# Substitutions in a nanobody against a DUF4440 domain-containing protein

The target is a DUF4440 domain-containing protein from Enterobacteriaceae.

Target sequence: MSAYFDEVIDAHVVIENWLGRKEGSAAALMARFTHDFTLLTTGGICLDQPKVSDFFQQAGGSRAGLKIAIDSLTELARWHDGAAVLYRETQTLPGQAPTVRWSTVVFRLEGERILWRHLQETWQG

Starting nanobody, numbered sequentially along the chain: QVQLQESGGGLVQAGGSLRLSCAASGSISRFATMTWYRQAPGKQREWVATMYSSGNPKYASSVEGRFTLSRDNAKNTVYLQMNSLKPEDTAVYYCNLDQDWLFYWGQGTQVTVSS

The two are predicted to dock like this:
């Protein structure tokens, strides 16, 4: 399993802990992202790194009981200092049917650090 | 991208009722969660009730049995029916919409319950 796949899994464990239980910190989460990070949400909204930081600062503990499962990890491309990875994310909250999305992440490798450069997400149809 | 419009606040005597509305406009996800919070003067913001995308509401214990949350999907509007109001329900009530990476807030509507 590539280190890029491990980063997808590890980041979502940290996100689950923060959003679900307010364990960890928004700062630790944002350290995984490049300063020029961009995100295209499932709703077609483009966010930059400051907007994602603002979300995490507000959202600690806001999704009590959140469970995140990652599967279908696929390396779409790899180059000297990065990769593009496709994955599927299933979220479960109490009182809701599971939601499923597909995501493509572009990673930047800085030394030994694997950083999130761009993320695009789409609801599973 | 999303705007929230709260309405329905006001002054009411203890034991009375009010109905708050939160109308959402813009790009609304079918998985969005809409939540009411309240904040009394000098207190921390307090969770009141959440309408999950499935249509199943959840309530804080302090309001359960007295408050009822309902939704009109055609209007992207959530209603908070507040019955048997008490002076301790006095607060600014805020609507929140949570869709993935974004929290949106309304301006708040004042609810005042006189004894």
């Amino acid at each position: 399993m590539s280190a890029y796949f491990d980063e997808v899994i590890d980041a979502h464990v940290v996100i689950e802990n923060w959003l679900g239980r307010k364990e960890g910190s928004a700062a630790a989460l944002m350290a995984r992202f490049t300063h020029d990070f961009t995100l295209l949400t499932t709703g077609g909204i483009c966010l930059d790194q400051p907007k994602v930081s603002d979300f995490f600062q507000q959202a600690g503990g806001s999704r009590a009981g959140l469970k995140i499962a990652i599967d279908s990890l696929t390396e779409l491309a790899r180059w000297h200092d990065g990769a593009a990875v496709l994955y599927r994310e299933t979220q479960t909250l109490p009182g809701q049917a599971p939601t499923v999305r597909w995501s493509t992440v572009v990673f930047r490798l800085e030394g030994e650090r694997i950083l999130w450069r761009h993320l695009q997400e789409t609801w599973q149809g | 991208q999303v705007q929230l419009q709260e309405s329905g606040g006001g002054l009411v005597q203890a034991g009375g009722s009010l109905r708050l509305s939160c109308a959402a406009s813009g790009s609304i996800s079918r998985f969005a969660t809409m939540t009411w919070y309240r904040q009394a003067p000098g207190k921390q913001r307090e969770w009141v009730a959440t309408m999950y995308s499935s249509g199943n509401p959840k309530y804080a214990s302090s309001v359960e049995g007295r408050f009822t949350l309902s939704r009109d999907n055609a209007k992207n509007t959530v209603y908070l029916q507040m019955n048997s109001l008490k002076p301790e329900d006095t607060a600014v009530y805020y609507c929140n919409l949570d869709q993935d990476w974004l929290f949106y807030w309304g301006q708040g509507t004042q609810v005042t319950v006189s004894s």

All structures and outcomes described here are predictions from a structural model, plausible but not verified by measurement.

## 1. D98L and F103L

This pair of CDR3 substitutions is predicted to impair binding. In the parent sequence, binder Asp98 forms a salt bridge with target Arg63, while binder Phe103 lies against the target's Phe55, Gln58, Ala59 and Ser62. Leucine cannot supply the charge of the first or the flat ring of the second. Either loss could matter, but the variant has no reliable pose in which to check.

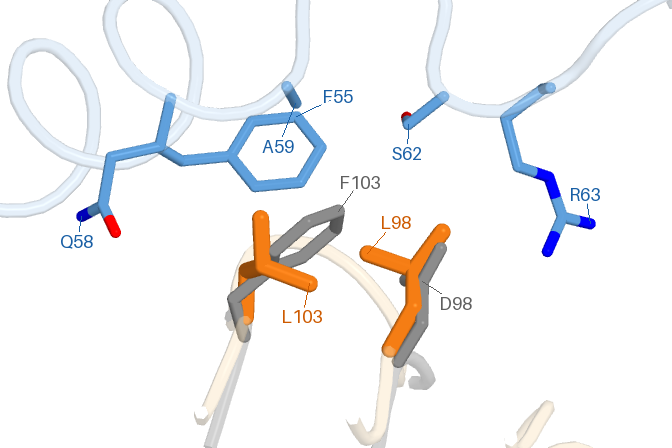
D98L and F103L, with old side chains in gray, new ones in orange, and target Phe55, Gln58, Ala59, Ser62 and Arg63 in blue. The close-ups each come from a single predicted structure, whose polar contacts are dashed; some don't hold up in repeat predictions, and the text doesn't count them.

## 2. S54Y, D98S and Y104K

The variant comes out far behind in the prediction. It gives up the acid that pairs with target Arg63 and the CDR2 serine that hydrogen-bonds to the backbone of target Gly95. Binder Tyr104 only grazes target Ile45, so the two polar contacts are the more obvious suspects, although the new side chains cannot be placed with confidence.

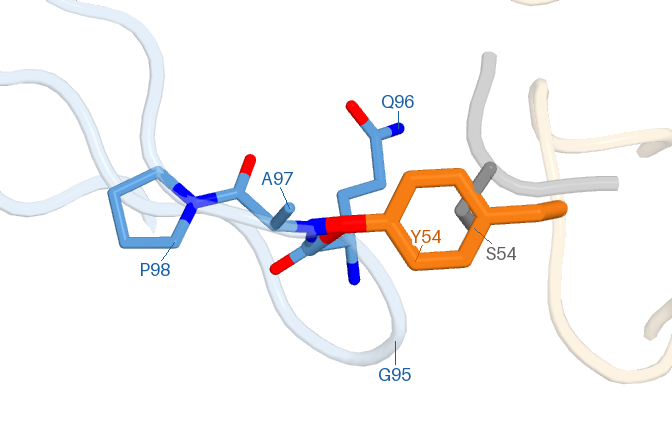
S54Y beside target Gly95, Gln96, Ala97 and Pro98.

## 3. F31G, D98I and F103N

Together these are predicted to be strongly deleterious. Binder Phe31, in CDR1, rests on target Thr99 and Trp123, and glycine leaves no side chain to do so. In CDR3, isoleucine cannot form the salt bridge, and a small polar asparagine replaces the ring against the target helix. Three contact points are altered at once, and the model finds no convincing pose.

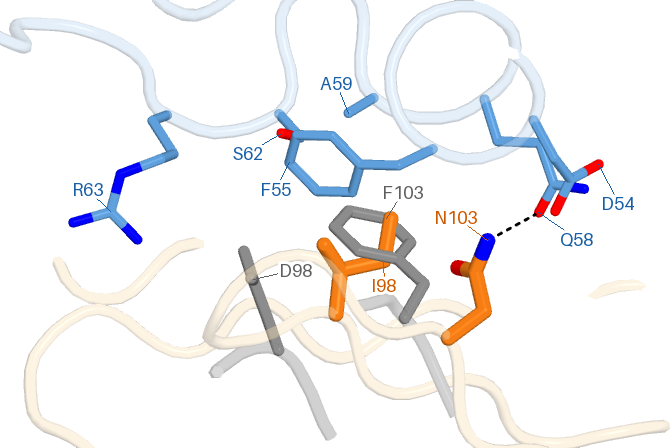
F103N and D98I near target Phe55, Gln58, Ala59 and Arg63.

## 4. D98I and F103A

This variant is predicted to bind more weakly. Binder Ile98 trades the salt bridge for packing against target Phe55 and Ala59, part of the surface that Phe103 covers in the parent, while binder Ala103 reaches only target Gln58.

The nanobody also shifts. Its Arg30 gains hydrogen bonds to the target backbone at Ala97 and Pro98, and its Phe31 leaves target Trp123 and meets Gln91. CDR2 loses the packing of Tyr52 on target Gln96 and the bond from Ser54 to target Gly95. The new contacts apparently do not repay the losses.

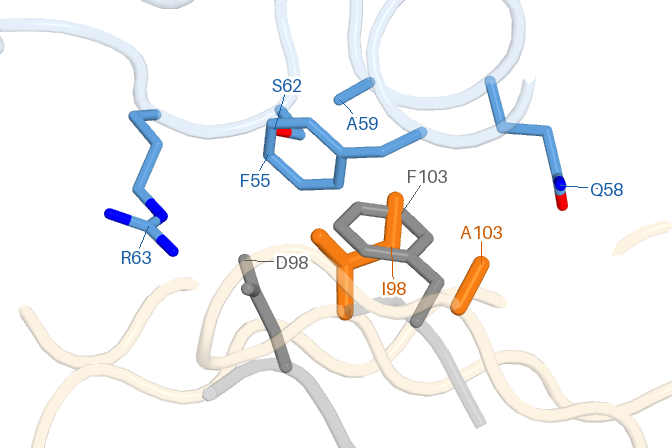
D98I and F103A with target Phe55, Gln58, Ala59, Ser62 and Arg63.

## 5. S29T and F31S

These CDR1 substitutions are expected to hurt. Binder Ser31 still meets target Trp123 but no longer covers Thr99. Binder residue 29 stays peripheral, with threonine brushing target Thr42 and Gly43 as well as Trp123. Losing the ring is the likelier cost, and it is not offset by a new hydrogen bond from binder Arg30 to the backbone of target Gln124, or by binder Trp101 reaching target Leu47.

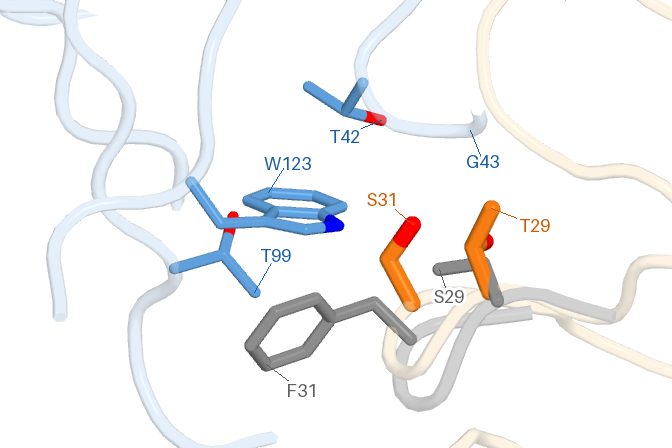
F31S and S29T with target Thr42, Gly43, Thr99 and Trp123.

## 6. S29Q and T33P

Binding is predicted to be much weaker with this pair. Binder Ser29 has only a glancing contact with target Trp123, whereas binder Thr33 hydrogen-bonds to target Gln96. Proline removes both the hydroxyl and the backbone NH and restricts the chain, so it may disturb the end of CDR1. Without a dependable pose, that remains an inference.

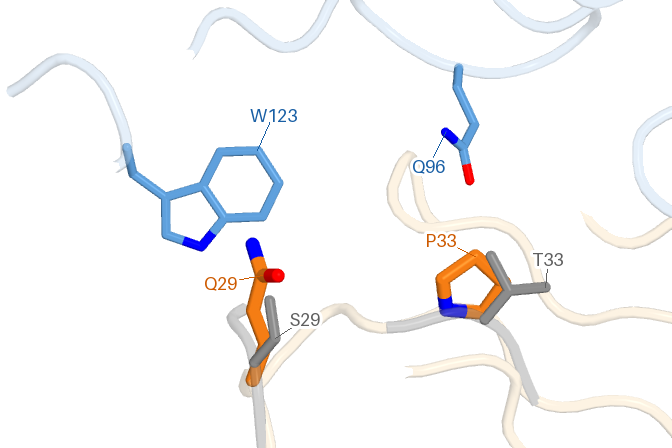
S29Q and T33P laid onto the parent's pose, with target Gln96 and Trp123.

## 7. R30Y and F103T

The prediction puts this variant far behind the parent sequence. Binder Arg30 has no consistent partner in the parent, which directs suspicion toward position 103. A short, partly polar threonine seems a poor substitute for a ring lying across target Phe55, Gln58 and Ala59, though the variant's own contacts are too uncertain to read.

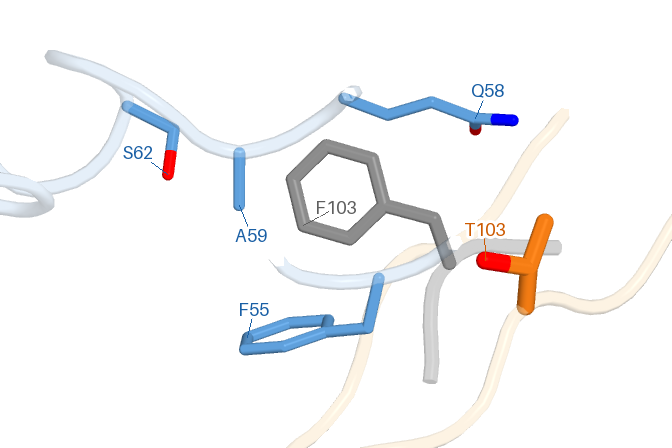
F103T against target Phe55, Gln58, Ala59 and Ser62.

## 8. S53G and F103T

This combination is also expected to hurt badly, and it yields no trustworthy pose. Binder Ser53 bonds to target Gln96 through its backbone, which glycine could in principle still do, albeit in a more flexible loop. Two large setbacks now share F103T, suggesting that threonine suits the target helix poorly, although neither tests it alone.

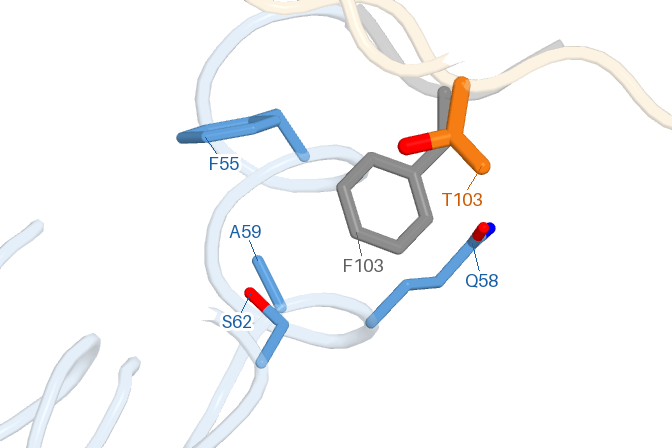
F103T and the nearby target residues Phe55, Gln58, Ala59 and Ser62.

## 9. F31Y, N56M and L102I

This variant is predicted to bind more tightly, and all three substitutions pass into the parent sequence. Binder Tyr31 keeps an aromatic ring on target Thr99 and Trp123, and binder Ile102 keeps the hydrophobic contact with target Ile45 and Leu47. Binder Met56 leans on target Gly95, where asparagine made a hydrogen bond, and the backbone of binder Asp100 loses its bond to target Arg63. The packing is preserved, but these contacts do not explain the gain.

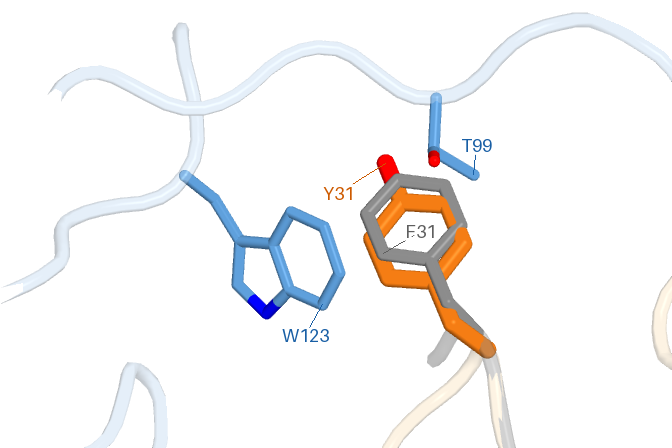
F31Y against target Thr99 and Trp123.

## 10. Y31G and I102L

Against the new parent, the pair is predicted to be deleterious. Binder Leu102 touches the same target residues as isoleucine, Ile45 and Leu47, whereas binder Gly31 only skims target Gln96 and Thr99 and leaves Trp123. Binder Arg30 moves onto that tryptophan, and binder Asp100 regains its backbone bond to target Arg63, but the missing ring probably outweighs both.

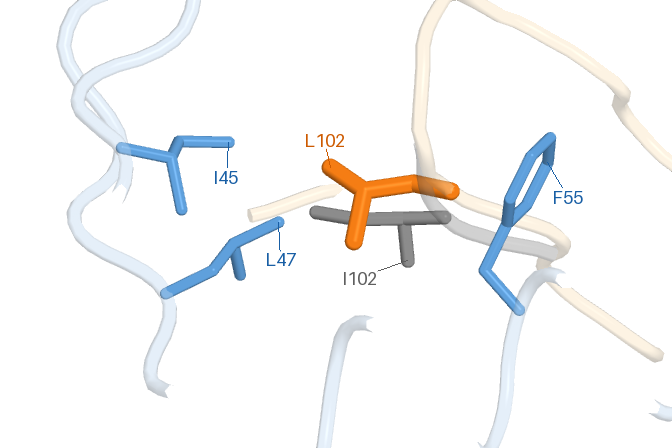
I102L among target Ile45, Leu47 and Phe55.

## 11. S53G, S54N and F103I

These three are predicted to be neutral overall, and the parent sequence stays. Binder Ile103 retains target Phe55, Gln58 and Ala59, losing only Ser62, so a ring appears dispensable if that patch stays covered. In CDR2, Asn54 lacks the serine's bond to target Gly95, and Met56 also leaves that glycine. New packing of binder Tyr52 on target Leu93 and binder Trp101 on target Leu47 may compensate.

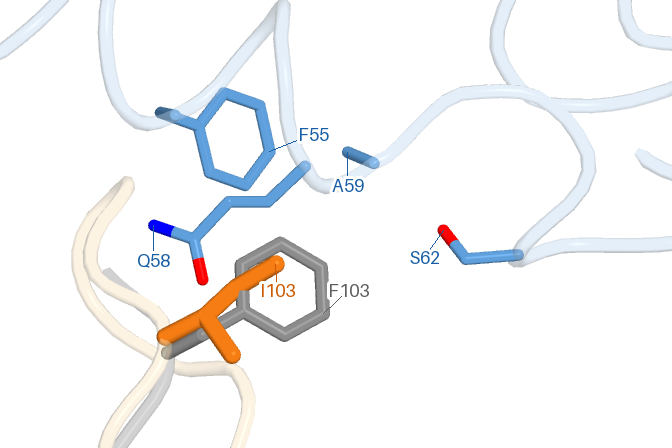
F103I beside target Phe55, Gln58, Ala59 and Ser62.

## 12. D98E and I102L

The variant comes out ahead in the prediction and becomes the parent sequence. Binder Glu98 keeps the salt bridge to target Arg63 and, being one methylene longer, also lies against target Phe55. Binder Leu102 now contacts target Leu47 without Ile45.

Elsewhere, binder Tyr52 gains target Leu93, binder Trp101 gains target Leu47, and binder Ser54 switches its hydrogen bond from target Gly95 to Gln96. Binder Met56 and Phe103 lose their packing on target Gly95 and Ser62, respectively. Having both charge and packing at position 98 is an attractive explanation, though the glutamate is not tested alone.

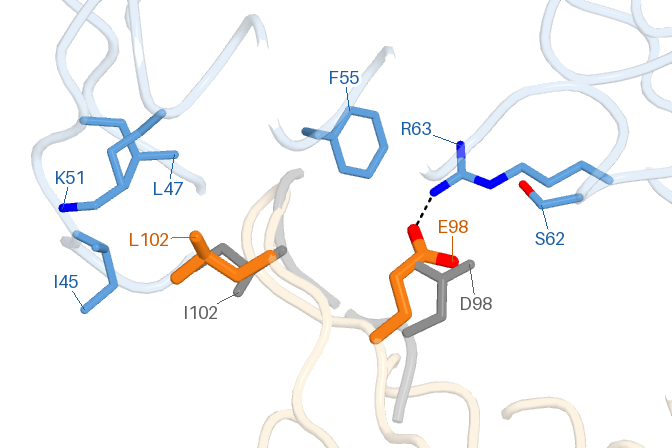
I102L and D98E with target Ile45, Leu47, Phe55 and Arg63.

## 13. Y31K, Y52R and K58S

Predicted binding is essentially unchanged, so the variant is not kept. Binder Lys31 holds on to target Trp123, presumably through its long aliphatic stem, but loses Thr99. Binder Arg52 preserves the packing on target Leu93 and Gln96 and bonds to the backbone of Ser62, at the price of approaching the like charge of target Arg63.

Binder Ser58 makes no lasting contact. Binder Ser54 adds hydrogen bonds to target Gln96 and Ala97, while binder Trp101 loses target Leu119. The gains and losses seem to cancel.

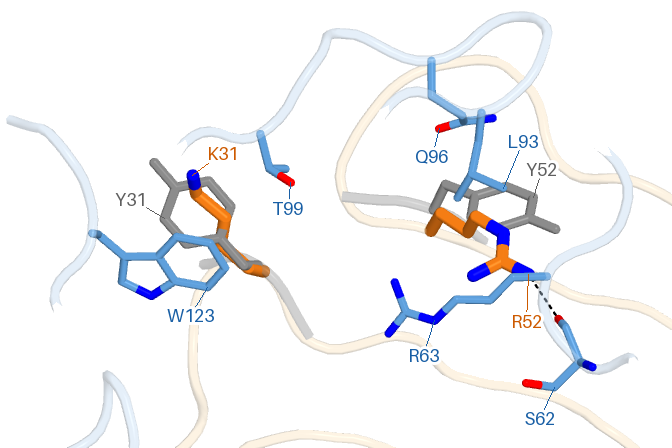
Y52R and Y31K with target Ser62, Arg63, Leu93, Gln96, Thr99 and Trp123.

## 14. M56N and K58S

This pair is predicted to improve binding, and both substitutions are carried forward. Binder Asn56 keeps the main-chain bond to target Gln96 and restores a hydrogen bond to the backbone of target Gly95, a natural partner for an amide. Binder Ser58 sheds the lysine's faint contacts with target Pro94 and Gln96. The restored bond may contribute, but K58S comes with it, and variant 9 came out ahead while losing it.

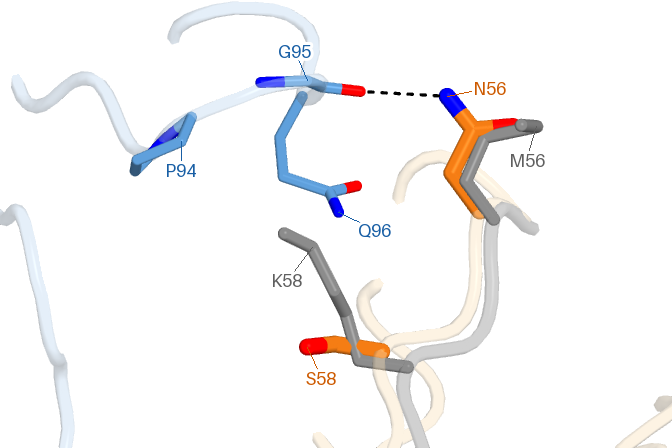
M56N and K58S beside target Pro94, Gly95 and Gln96.

## 15. N56E and F103L

Here the nanobody is predicted to bind more weakly. Its Glu56 loses the hydrogen bonds to target Gly95 and Gln96 and hardly reaches either, perhaps because a carboxylate cannot donate a hydrogen bond as an amide does. Its Leu103 keeps target Gln58 but loses Phe55 and Ala59. Isoleucine held all three in variant 11, so shape may count here as well as hydrophobicity.

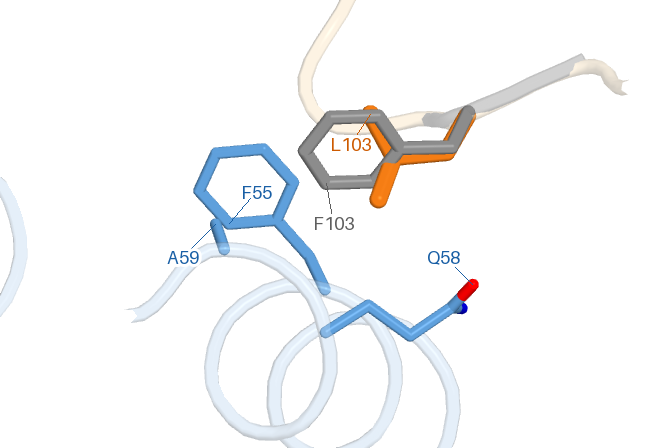
F103L against target Phe55, Gln58 and Ala59.

## 16. S29G, Y52L and D100W

These substitutions are predicted to impair binding severely. In the current parent, binder Asp100 fits against target Thr41 and Ile45, hydrogen-bonding to Thr41 and the backbone of Gly43. Tryptophan is probably too bulky for that polar niche and lacks the acceptor oxygens. The variant also removes the binder's Tyr52 ring from target Leu93 and Gln96 and may loosen CDR1 at position 29. No credible pose emerges to separate these effects.

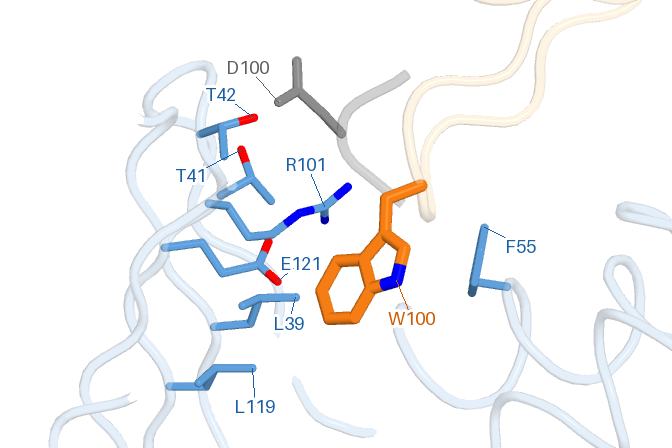
D100W laid onto the parent's pose, near target Leu39, Thr41, Phe55, Arg101 and Glu121.

## 17. Y31F, N56S and D100L

This variant falls far behind in the prediction and cannot be placed reliably. Phenylalanine at binder position 31 covers target Thr99 and Trp123 in the starting design, so it is an unlikely culprit. Binder Ser56 may be too short to reach target Gly95, and binder Leu100 has no side-chain oxygens to offer target Thr41 or Gly43. With variant 16, this suggests that the aspartate matters.

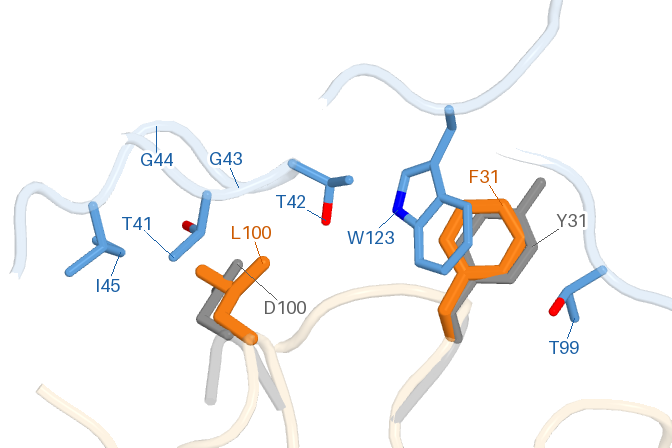
D100L and Y31F laid onto the parent's pose, with target Thr41, Gly43, Ile45, Thr99 and Trp123.

## 18. S29T and Y52W

The pair comes out level in the prediction, leaving the parent sequence in place. Binder Trp52 keeps target Leu93 and Gln96 and extends to Arg63, while binder Thr29 has no stable partner. Binder Trp101 also picks up target Thr41. There seems to be room for a larger ring at position 52, but the added contact brings no evident benefit.

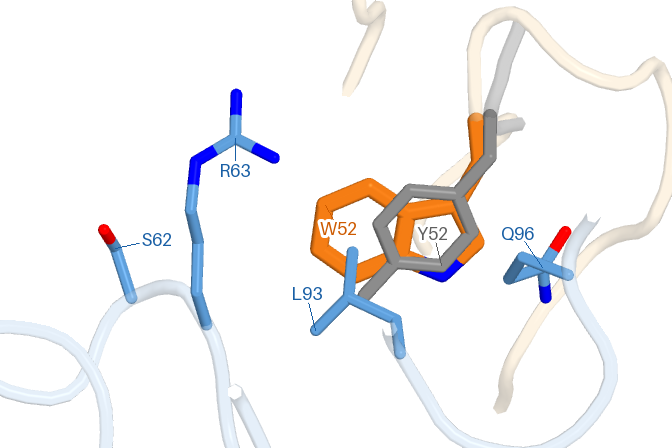
Y52W among target Ser62, Arg63, Leu93 and Gln96.

## 19. Y31G, G55D and E98I

This set is expected to hurt greatly. Binder Gly31 retains only slight contact with target Arg63, Thr99 and Trp123. Binder Ile98 loses the salt bridge and merely brushes target Phe55 and Ser62, and binder Trp105 loses its hydrogen bond to target Gln58. Binder position 55 has no persistent contact before or after, so the other two substitutions are the likelier causes. Binder Arg30 reaches target Trp123 and the backbone of Gln124 without rescuing the variant.

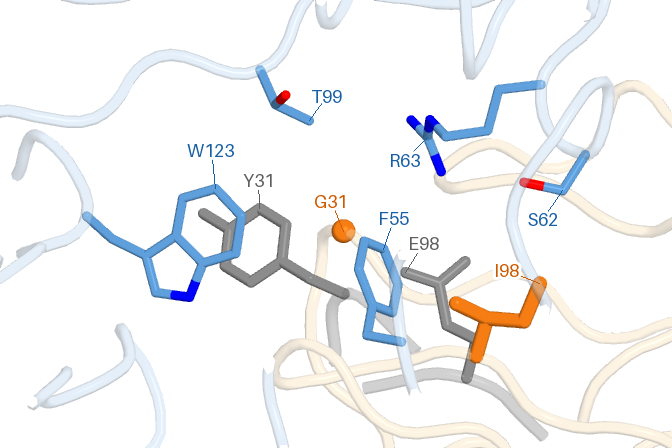
Y31G and E98I with target Phe55, Ser62, Arg63, Thr99 and Trp123.

## The final design and what the target wants

The best design is variant 14, which is predicted to bind much more tightly than the starting nanobody. Positions 56 and 102 have returned to their original residues, so the net substitutions are F31Y, K58S and D98E.

Final sequence: QVQLQESGGGLVQAGGSLRLSCAASGSISRYATMTWYRQAPGKQREWVATMYSSGNPSYASSVEGRFTLSRDNAKNTVYLQMNSLKPEDTAVYYCNLEQDWLFYWGQGTQVTVSS

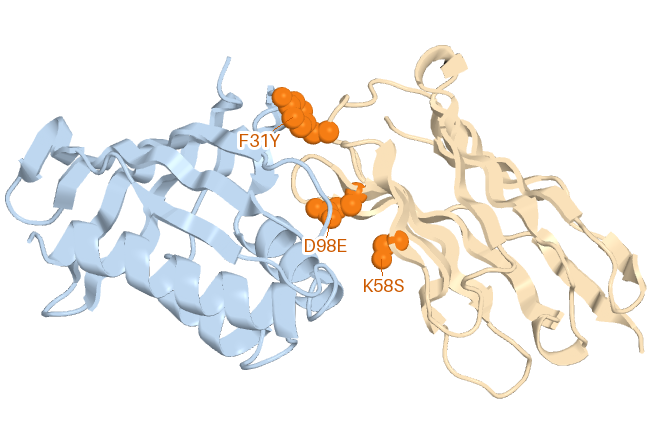
The whole final complex, with the target in pale blue, the binder in pale orange and the side chains that differ from the start as orange spheres.

The final interface is modelled with confidence, and CDR3 carries most of it. Binder Trp101 sits among target Leu39, Leu47, Val52, Phe55 and Phe56 and hydrogen-bonds to Glu121, while the binder's framework Trp105 bonds to target Gln58. Neither is ever substituted, so their importance is inferred from contacts alone.

Around them, the predictions favor an acid at binder position 98, preferably a glutamate that reaches both Arg63 and Phe55 of the target, and aspartate at 100 for target Thr41 and Gly43. Position 102 accepts leucine or isoleucine against target Leu47. Position 103 calls for a hydrophobic side chain that covers target Phe55, Gln58 and Ala59, as phenylalanine and isoleucine do.

In the other binder loops, the predictions favor a large side chain at 31 against target Trp123, with tyrosine in the best design, and another at 52 against target Leu93 and Gln96. The small polar Ser54 and Asn56 of the binder suit the target's Gly95–Gln96 loop.

The changes to avoid are removing the acid at binder position 98 or 100, shrinking 31 to glycine or serine, placing proline at 33, and putting leucine or a small or polar residue at 103. Every variant combines substitutions, so these predicted preferences are firmest where they recur, at positions 31, 98 and 103.